# Fitting a nanobody to an archaeal nucleotidyltransferase domain

An arginine on a helix, able to pair with acids and donate several hydrogen bonds, marks this site on a nucleotidyltransferase domain-containing protein from an Archaeoglobi archaeon. Near it lie a phenylalanine and short loops with exposed backbone. All the structures and outcomes that follow are computed, and none has been measured.

Target sequence: MQENLSEVKKKAEVLKKELEAKGFRIASVYLYGSHARGNWLKTSDIDLIIISDDFEGLKFLRRLDVVNEIIWRKNLGNLEVLPLTASEVEKEESAVIRDAKKYWKRIL

Starting nanobody: QVQLQESGGGLVQAGGSLRLSCAASGSVSSRYSMTWYRQAPGKQREWVATMGFRGYLNYASSVEGRFTLSRDNAKNTVYLQMNSLKPEDTAVYYCNLFTDDDDYWGQGTQVTVSS

Numbering runs sequentially along each chain, with no antibody scheme. The arginine is the target's R62 and the phenylalanine its F24. Every change is made in the binder, and each variant is compared with the current lead, initially the starting nanobody.

## R54→H + F98→Q

The binder's R54, in CDR2, forms a salt bridge with target D54, while F98, in CDR3, rests against target F24, R62 and V66. Can histidine and glutamine take over?

The variant ranks far worse, with no reliable placement on the target. A polar amide may suit the greasy F24 and V66 poorly, though either change could be responsible.

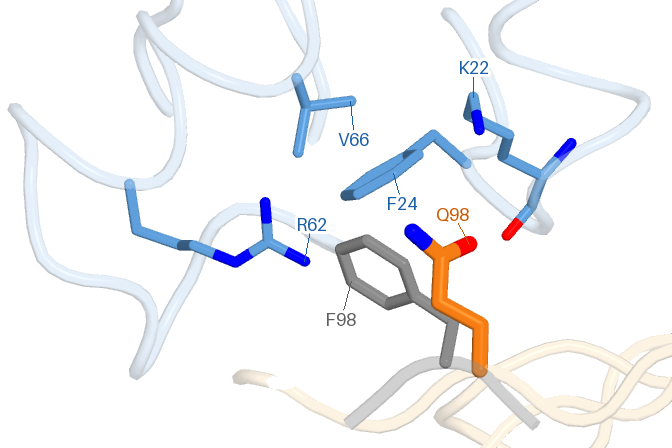
F98→Q near target K22, F24, R62 and V66, with the old side chain gray, the new one orange and target residues blue. Dashes in these pictures mark polar contacts in a single prediction; some don't hold up in repeat predictions, and the text doesn't count them.

## F53→I + F98→M + D100→S

In CDR2, F53 lies against target G23, F24 and D54. F98 covers its patch, and D100 touches target L58 and bonds to R62 through its backbone. What happens with two different hydrophobes and a serine?

This ranks far worse. I53 shifts to target G57 and L58, M98 keeps only F24, S100 hardly reaches the target, and binder R31 loses its hydrogen bonds. Shape probably matters here as well as hydrophobicity.

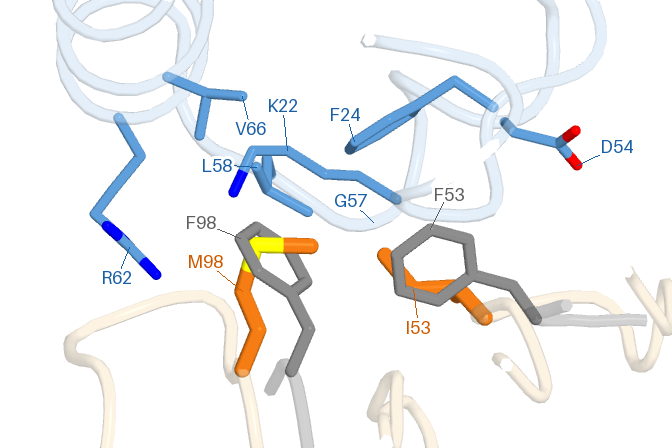
F98→M and F53→I with target K22, F24, D54, G57, L58, R62 and V66.

## R31→H + D102→W

R31, in CDR1, hydrogen-bonds to the backbone of target D54 and E56, and D102, in CDR3, uses its own backbone to bond to R62. How do rings fare at these positions?

The ranking is about the same, so the lead stays. H31 keeps both bonds and adds contact with target G57 and L58. W102 keeps its backbone bond, which plausibly needs no particular side chain.

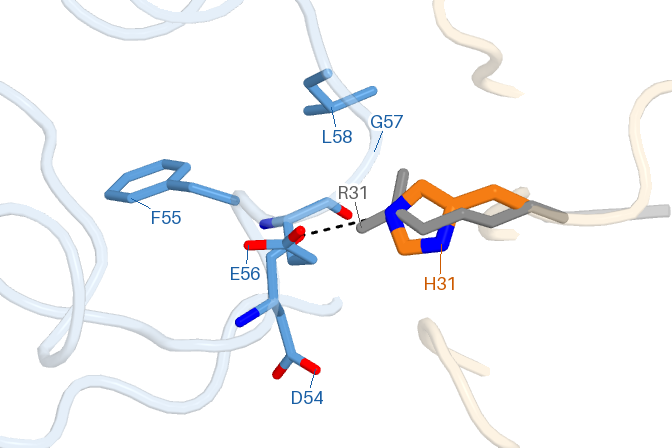
R31→H beside target residues D54 through L58.

## T50→I + G52→S + D103→E

In CDR2, T50 touches target A21 and bonds to its backbone, while G52 grazes G23. In CDR3, D103 forms a salt bridge with target R62. Do three modest changes matter?

Together they rank far worse and leave the binding mode uncertain. Isoleucine lacks threonine's hydroxyl, serine may crowd the target loop, and glutamate moves the charge outward. Their effects cannot be separated.

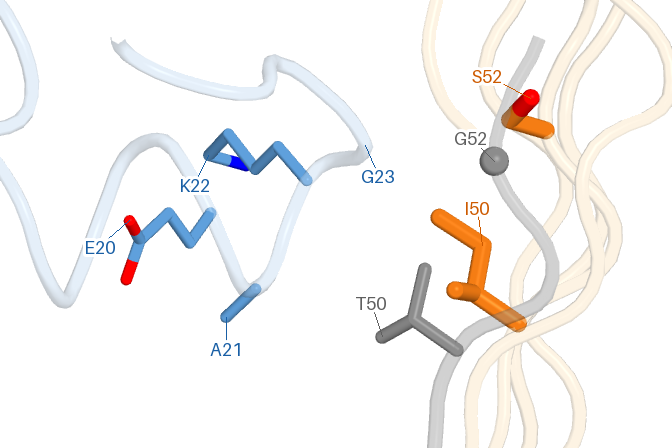
T50→I and G52→S beside target E20, A21, K22 and G23.

## T35→L + D100→E

T35, in CDR1, bonds to the backbone of target A21, and D100 contacts target L58 and R62. What do longer side chains bring?

They rank worse. L35 leans on target K22 but cannot make the hydrogen bond, while E100 keeps its backbone bond to R62 and loses L58. The new contact apparently fails to cover those losses.

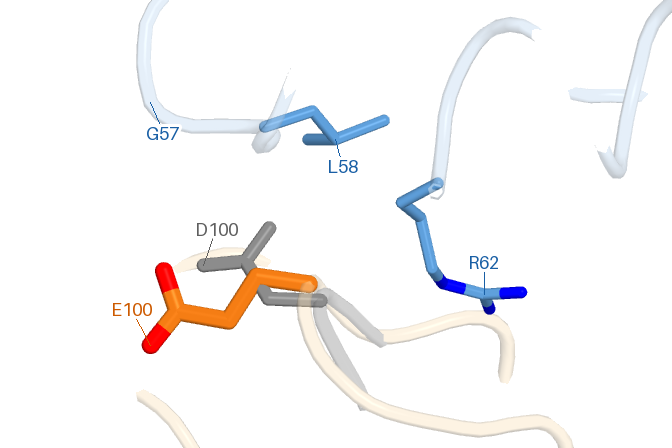
D100→E with target G57, L58 and R62.

## R54→S

Binder R54 pairs with target D54. What does exchanging that salt bridge for a small hydroxyl do?

The variant ranks better and becomes the current lead. S54 hydrogen-bonds to target R25, and as the only change it earns the credit. The old arginine may have paid for its salt bridge by sitting near the like charge of R25.

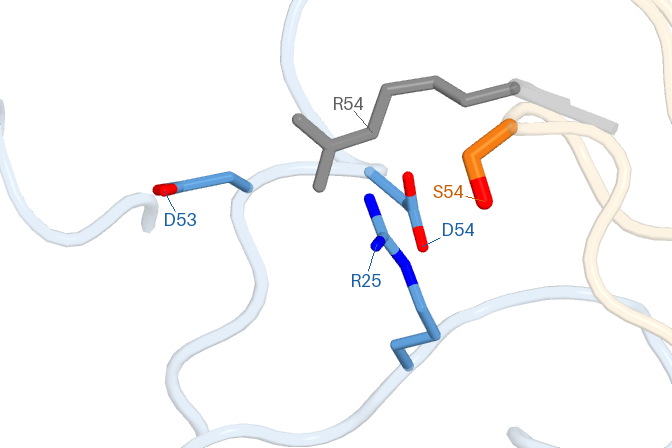
R54→S with target R25, D53 and D54.

## F53→T + F98→E

F53 meets target G23, F24 and D54, and F98 now spans target K22, F24, L58, R62 and V66. With two basic residues nearby, can polar side chains replace the rings?

The result ranks far worse, and no dependable complex emerges. Both rings that covered target F24 are gone, and burying a carboxylate there probably costs more than the neighbouring charges repay.

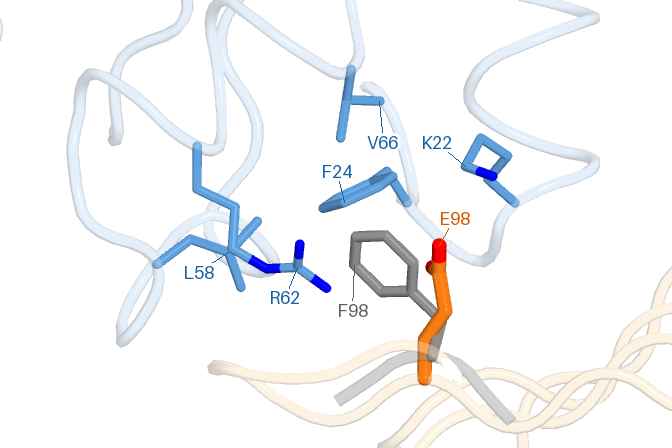
F98→E, laid onto the earlier design's pose, with target K22, F24, L58, R62 and V66.

## S54→W + F98→Y + D102→Q

S54 bonds to target R25, F98 sits against the F24 patch, and D102 makes its backbone bond to R62. Is there room for larger side chains?

This combination ranks far worse, without a trustworthy pose. Tryptophan could crowd R25, or tyrosine could bury its hydroxyl without a partner. Position 102 is less suspect, having accepted tryptophan earlier.

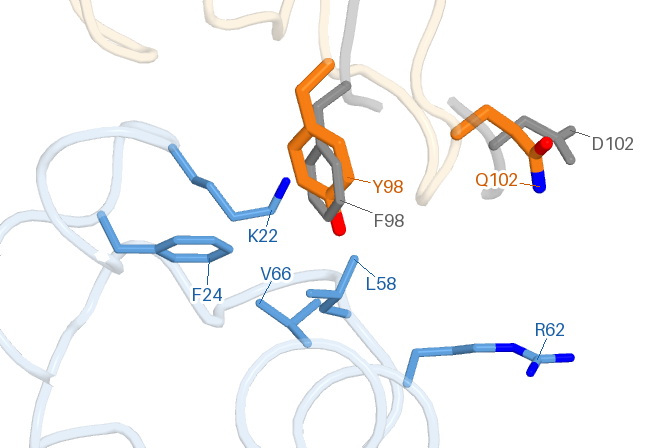
F98→Y and D102→Q with target K22, F24, L58, R62 and V66.

## S54→G + Y56→D + N58→L

Along CDR2, S54 bonds to target R25, Y56 lies against G23 and R25 while bonding to the G23 and F24 backbone, and N58 skims E20 and A21. How does remodelling this stretch turn out?

The ranking hardly moves, and the lead is unchanged. G54 and D56 give up the hydrogen bonds, though D56 still touches R25. Binder L58 settles against target E20, and F53 gains a backbone bond to G23. Gains and losses seem to cancel.

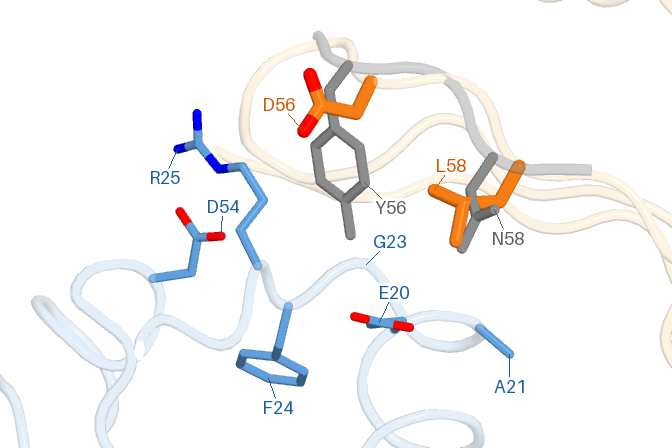
Y56→D and N58→L with target E20, A21, G23, F24, R25 and D54.

## G52→Y + S54→H

G52 lightly contacts target G23, and S54 bonds to R25. Can two rings make use of this space?

They rank far worse, and the binder finds no convincing position. The glycine may be what lets CDR2 approach the target loop, although the histidine could also contribute.

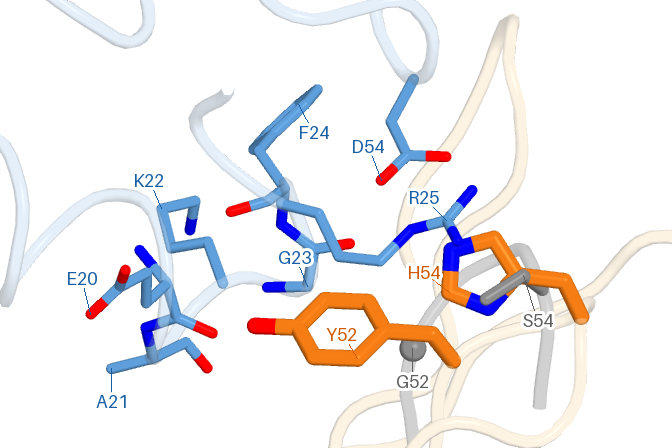
S54→H and G52→Y, laid onto the earlier design's pose, with target E20 through R25 and D54.

## R31→Y + S54→T + D102→K

R31 bonds to the backbone of target D54 and E56, S54 to R25, and D102 to R62. What follows from a ring, an extra methyl and a reversed charge?

This variant ranks better, and all three changes pass into the new lead. Y31 keeps the D54 bond and lies against target G57 and L58, T54 and K102 touch the target only lightly, and binder D103 gains a salt bridge with K22. The tyrosine may help, but H31 made similar contacts without a gain, so the cause stays open.

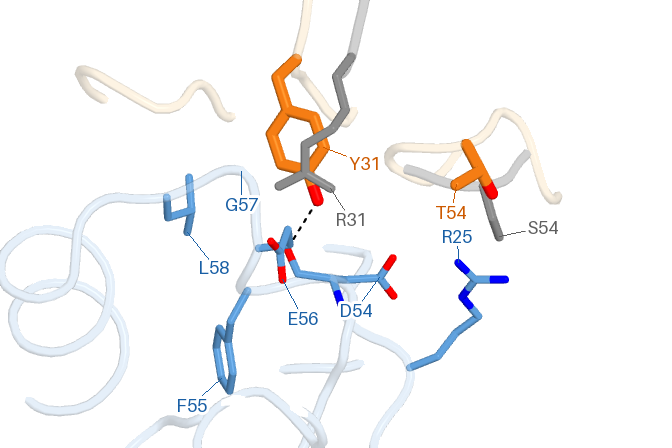
R31→Y and S54→T with target R25 and D54 through L58.

## Y31→H + G52→H + F53→M

Y31 contacts target D54, G57 and L58, G52 sits by G23, and F53 covers G23, F24 and D54. Will two histidines and a methionine fit?

The variant ranks far worse, its placement unresolved. Since H31 was tolerated before, bulk at 52 or the missing ring at 53 is the likelier cause.

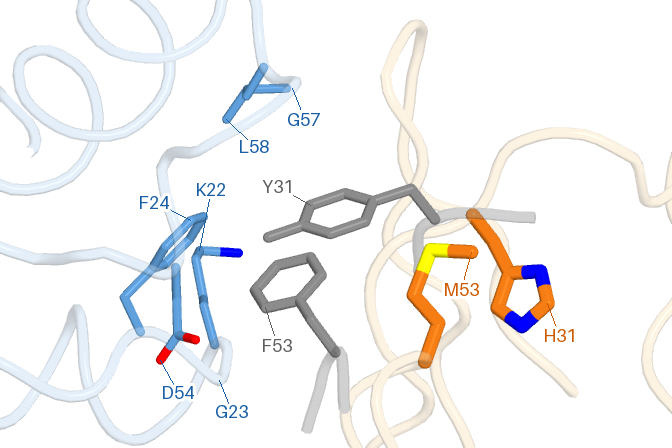
F53→M and Y31→H with target K22, G23, F24, D54, G57 and L58.

## F98→L + D101→E

F98 touches target F24, L58, R62 and V66, while its CDR3 neighbour D101 only brushes R62. How do a smaller hydrophobe and a longer acid compare?

They rank better and join the lead. L98 nestles against target K22, F24 and V66, and E101 remains peripheral. Binder W47 and T50 regain contacts with A21 and D100 bonds to the K59 backbone, though D103 loses its bridge to K22. Compact leucine may let the binder seat more closely, but it was not tested alone.

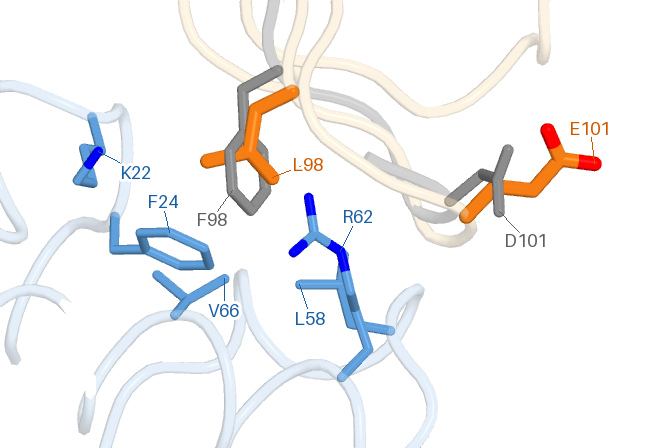
F98→L and D101→E with target K22, F24, L58, R62 and V66.

## D100→R + K102→G

D100 now engages target K59 through contact, a hydrogen bond and a salt bridge, and K102 has a backbone bond to R62. What if CDR3 swaps a charge and gains a glycine?

The pair ranks far worse. R100 turns to the backbone of target G57, G102 loses its bond, and L98 slips off K22 and V66. Repulsion from K59 and a looser loop are both plausible explanations.

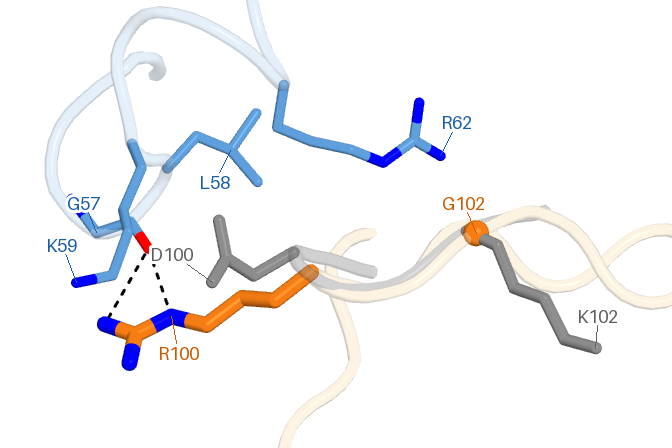
D100→R and K102→G with target G57, L58, K59 and R62.

## Y31→F + G52→S + K102→R

Y31 bonds to the target D54 backbone and touches G57 and L58, G52 borders G23, and K102 bonds to R62. Are close chemical relatives interchangeable here?

This set ranks far worse. R102 keeps its bond, but F31 has no stable contact, and binder Y32 takes up target F24 and D54 as F53 loses them. The missing hydroxyl at 31 or the added side chain at 52 may drive this rearrangement.

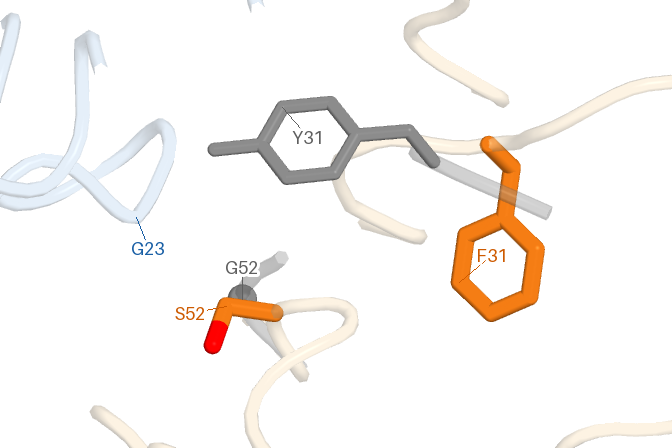
Y31→F and G52→S near target G23, with the old binder laid onto the new pose.

## N58→Y + D100→P

Binder N58 scarcely reaches target E20, while D100 pairs with K59. What do a longer reach and a stiffer loop offer?

The variant ranks worse. Y58 touches E20 and bonds to its backbone, but P100 retains only a backbone bond to R62. Binder W47 and T50 lose contacts with A21, and framework R45 comes near the like-charged target R73. These costs probably outweigh the gain.

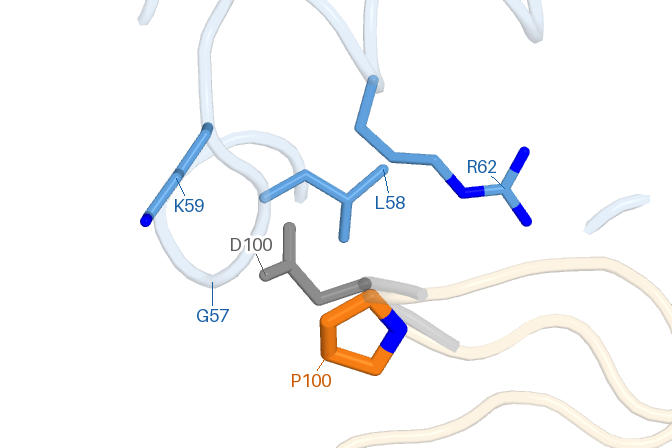
D100→P with target G57, L58, K59 and R62.

## S33→G + G52→E

S33, in CDR1, bonds to the backbone of target K22, and G52 lies beside G23. Can one position shrink while the other grows?

The outcome ranks far worse, with no credible docking. A hydroxyl is lost, and glutamate enters what is probably a tight gap.

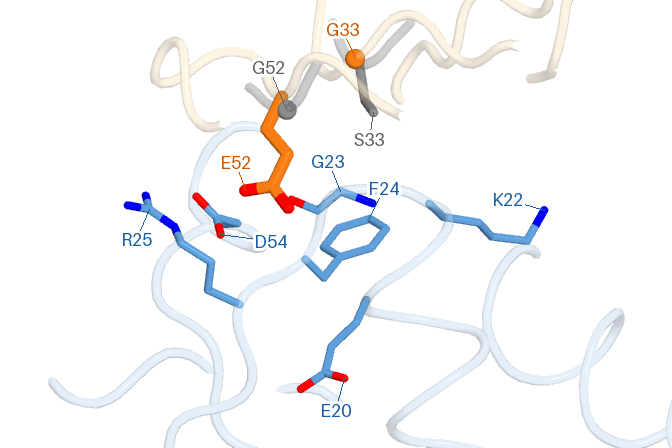
G52→E and S33→G, laid onto the earlier design's pose, with target E20, K22 through R25 and D54.

## What this target wants

The best design carries R31→Y + R54→T + F98→L + D101→E + D102→K. It ranks far better than the start, and its predicted interface is confident.

Final nanobody: QVQLQESGGGLVQAGGSLRLSCAASGSVSSYYSMTWYRQAPGKQREWVATMGFTGYLNYASSVEGRFTLSRDNAKNTVYLQMNSLKPEDTAVYYCNLLTDEKDYWGQGTQVTVSS

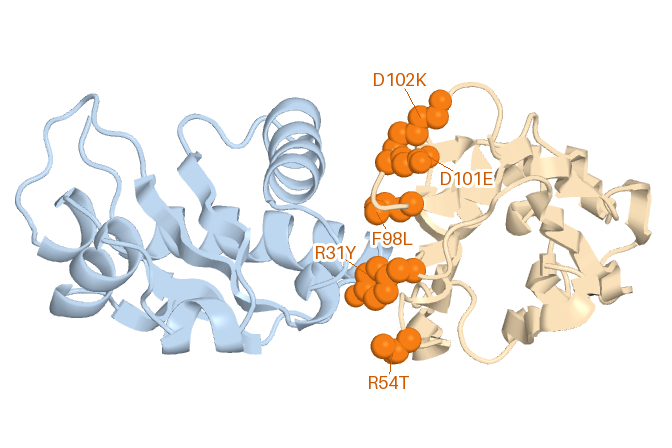
The whole final complex, with the target pale blue, the binder pale orange and side chains that differ from the start as orange spheres.

The predictions favor hydrophobic cover for target F24, supplied by binder F53 and L98, with the leucine also reaching V66. Around this core, they favor hydrogen bonds to exposed target backbone: Y31 to D54, S33 to K22, and T50 and framework W47 to A21. Beside target R25, position 54 does best with a small hydroxyl side chain.

In CDR3, the favored design pairs D100 with target K59 and D103 with R62, while T99 and K102 hold R62 through their backbones. Position 102 accepts varied side chains.

The predictions argue against replacing G52, F53 or D100, and against polar side chains at 98 or rings at 54. Every such variant ranks worse, though always alongside other changes, so these warnings are inferences from a repeated pattern.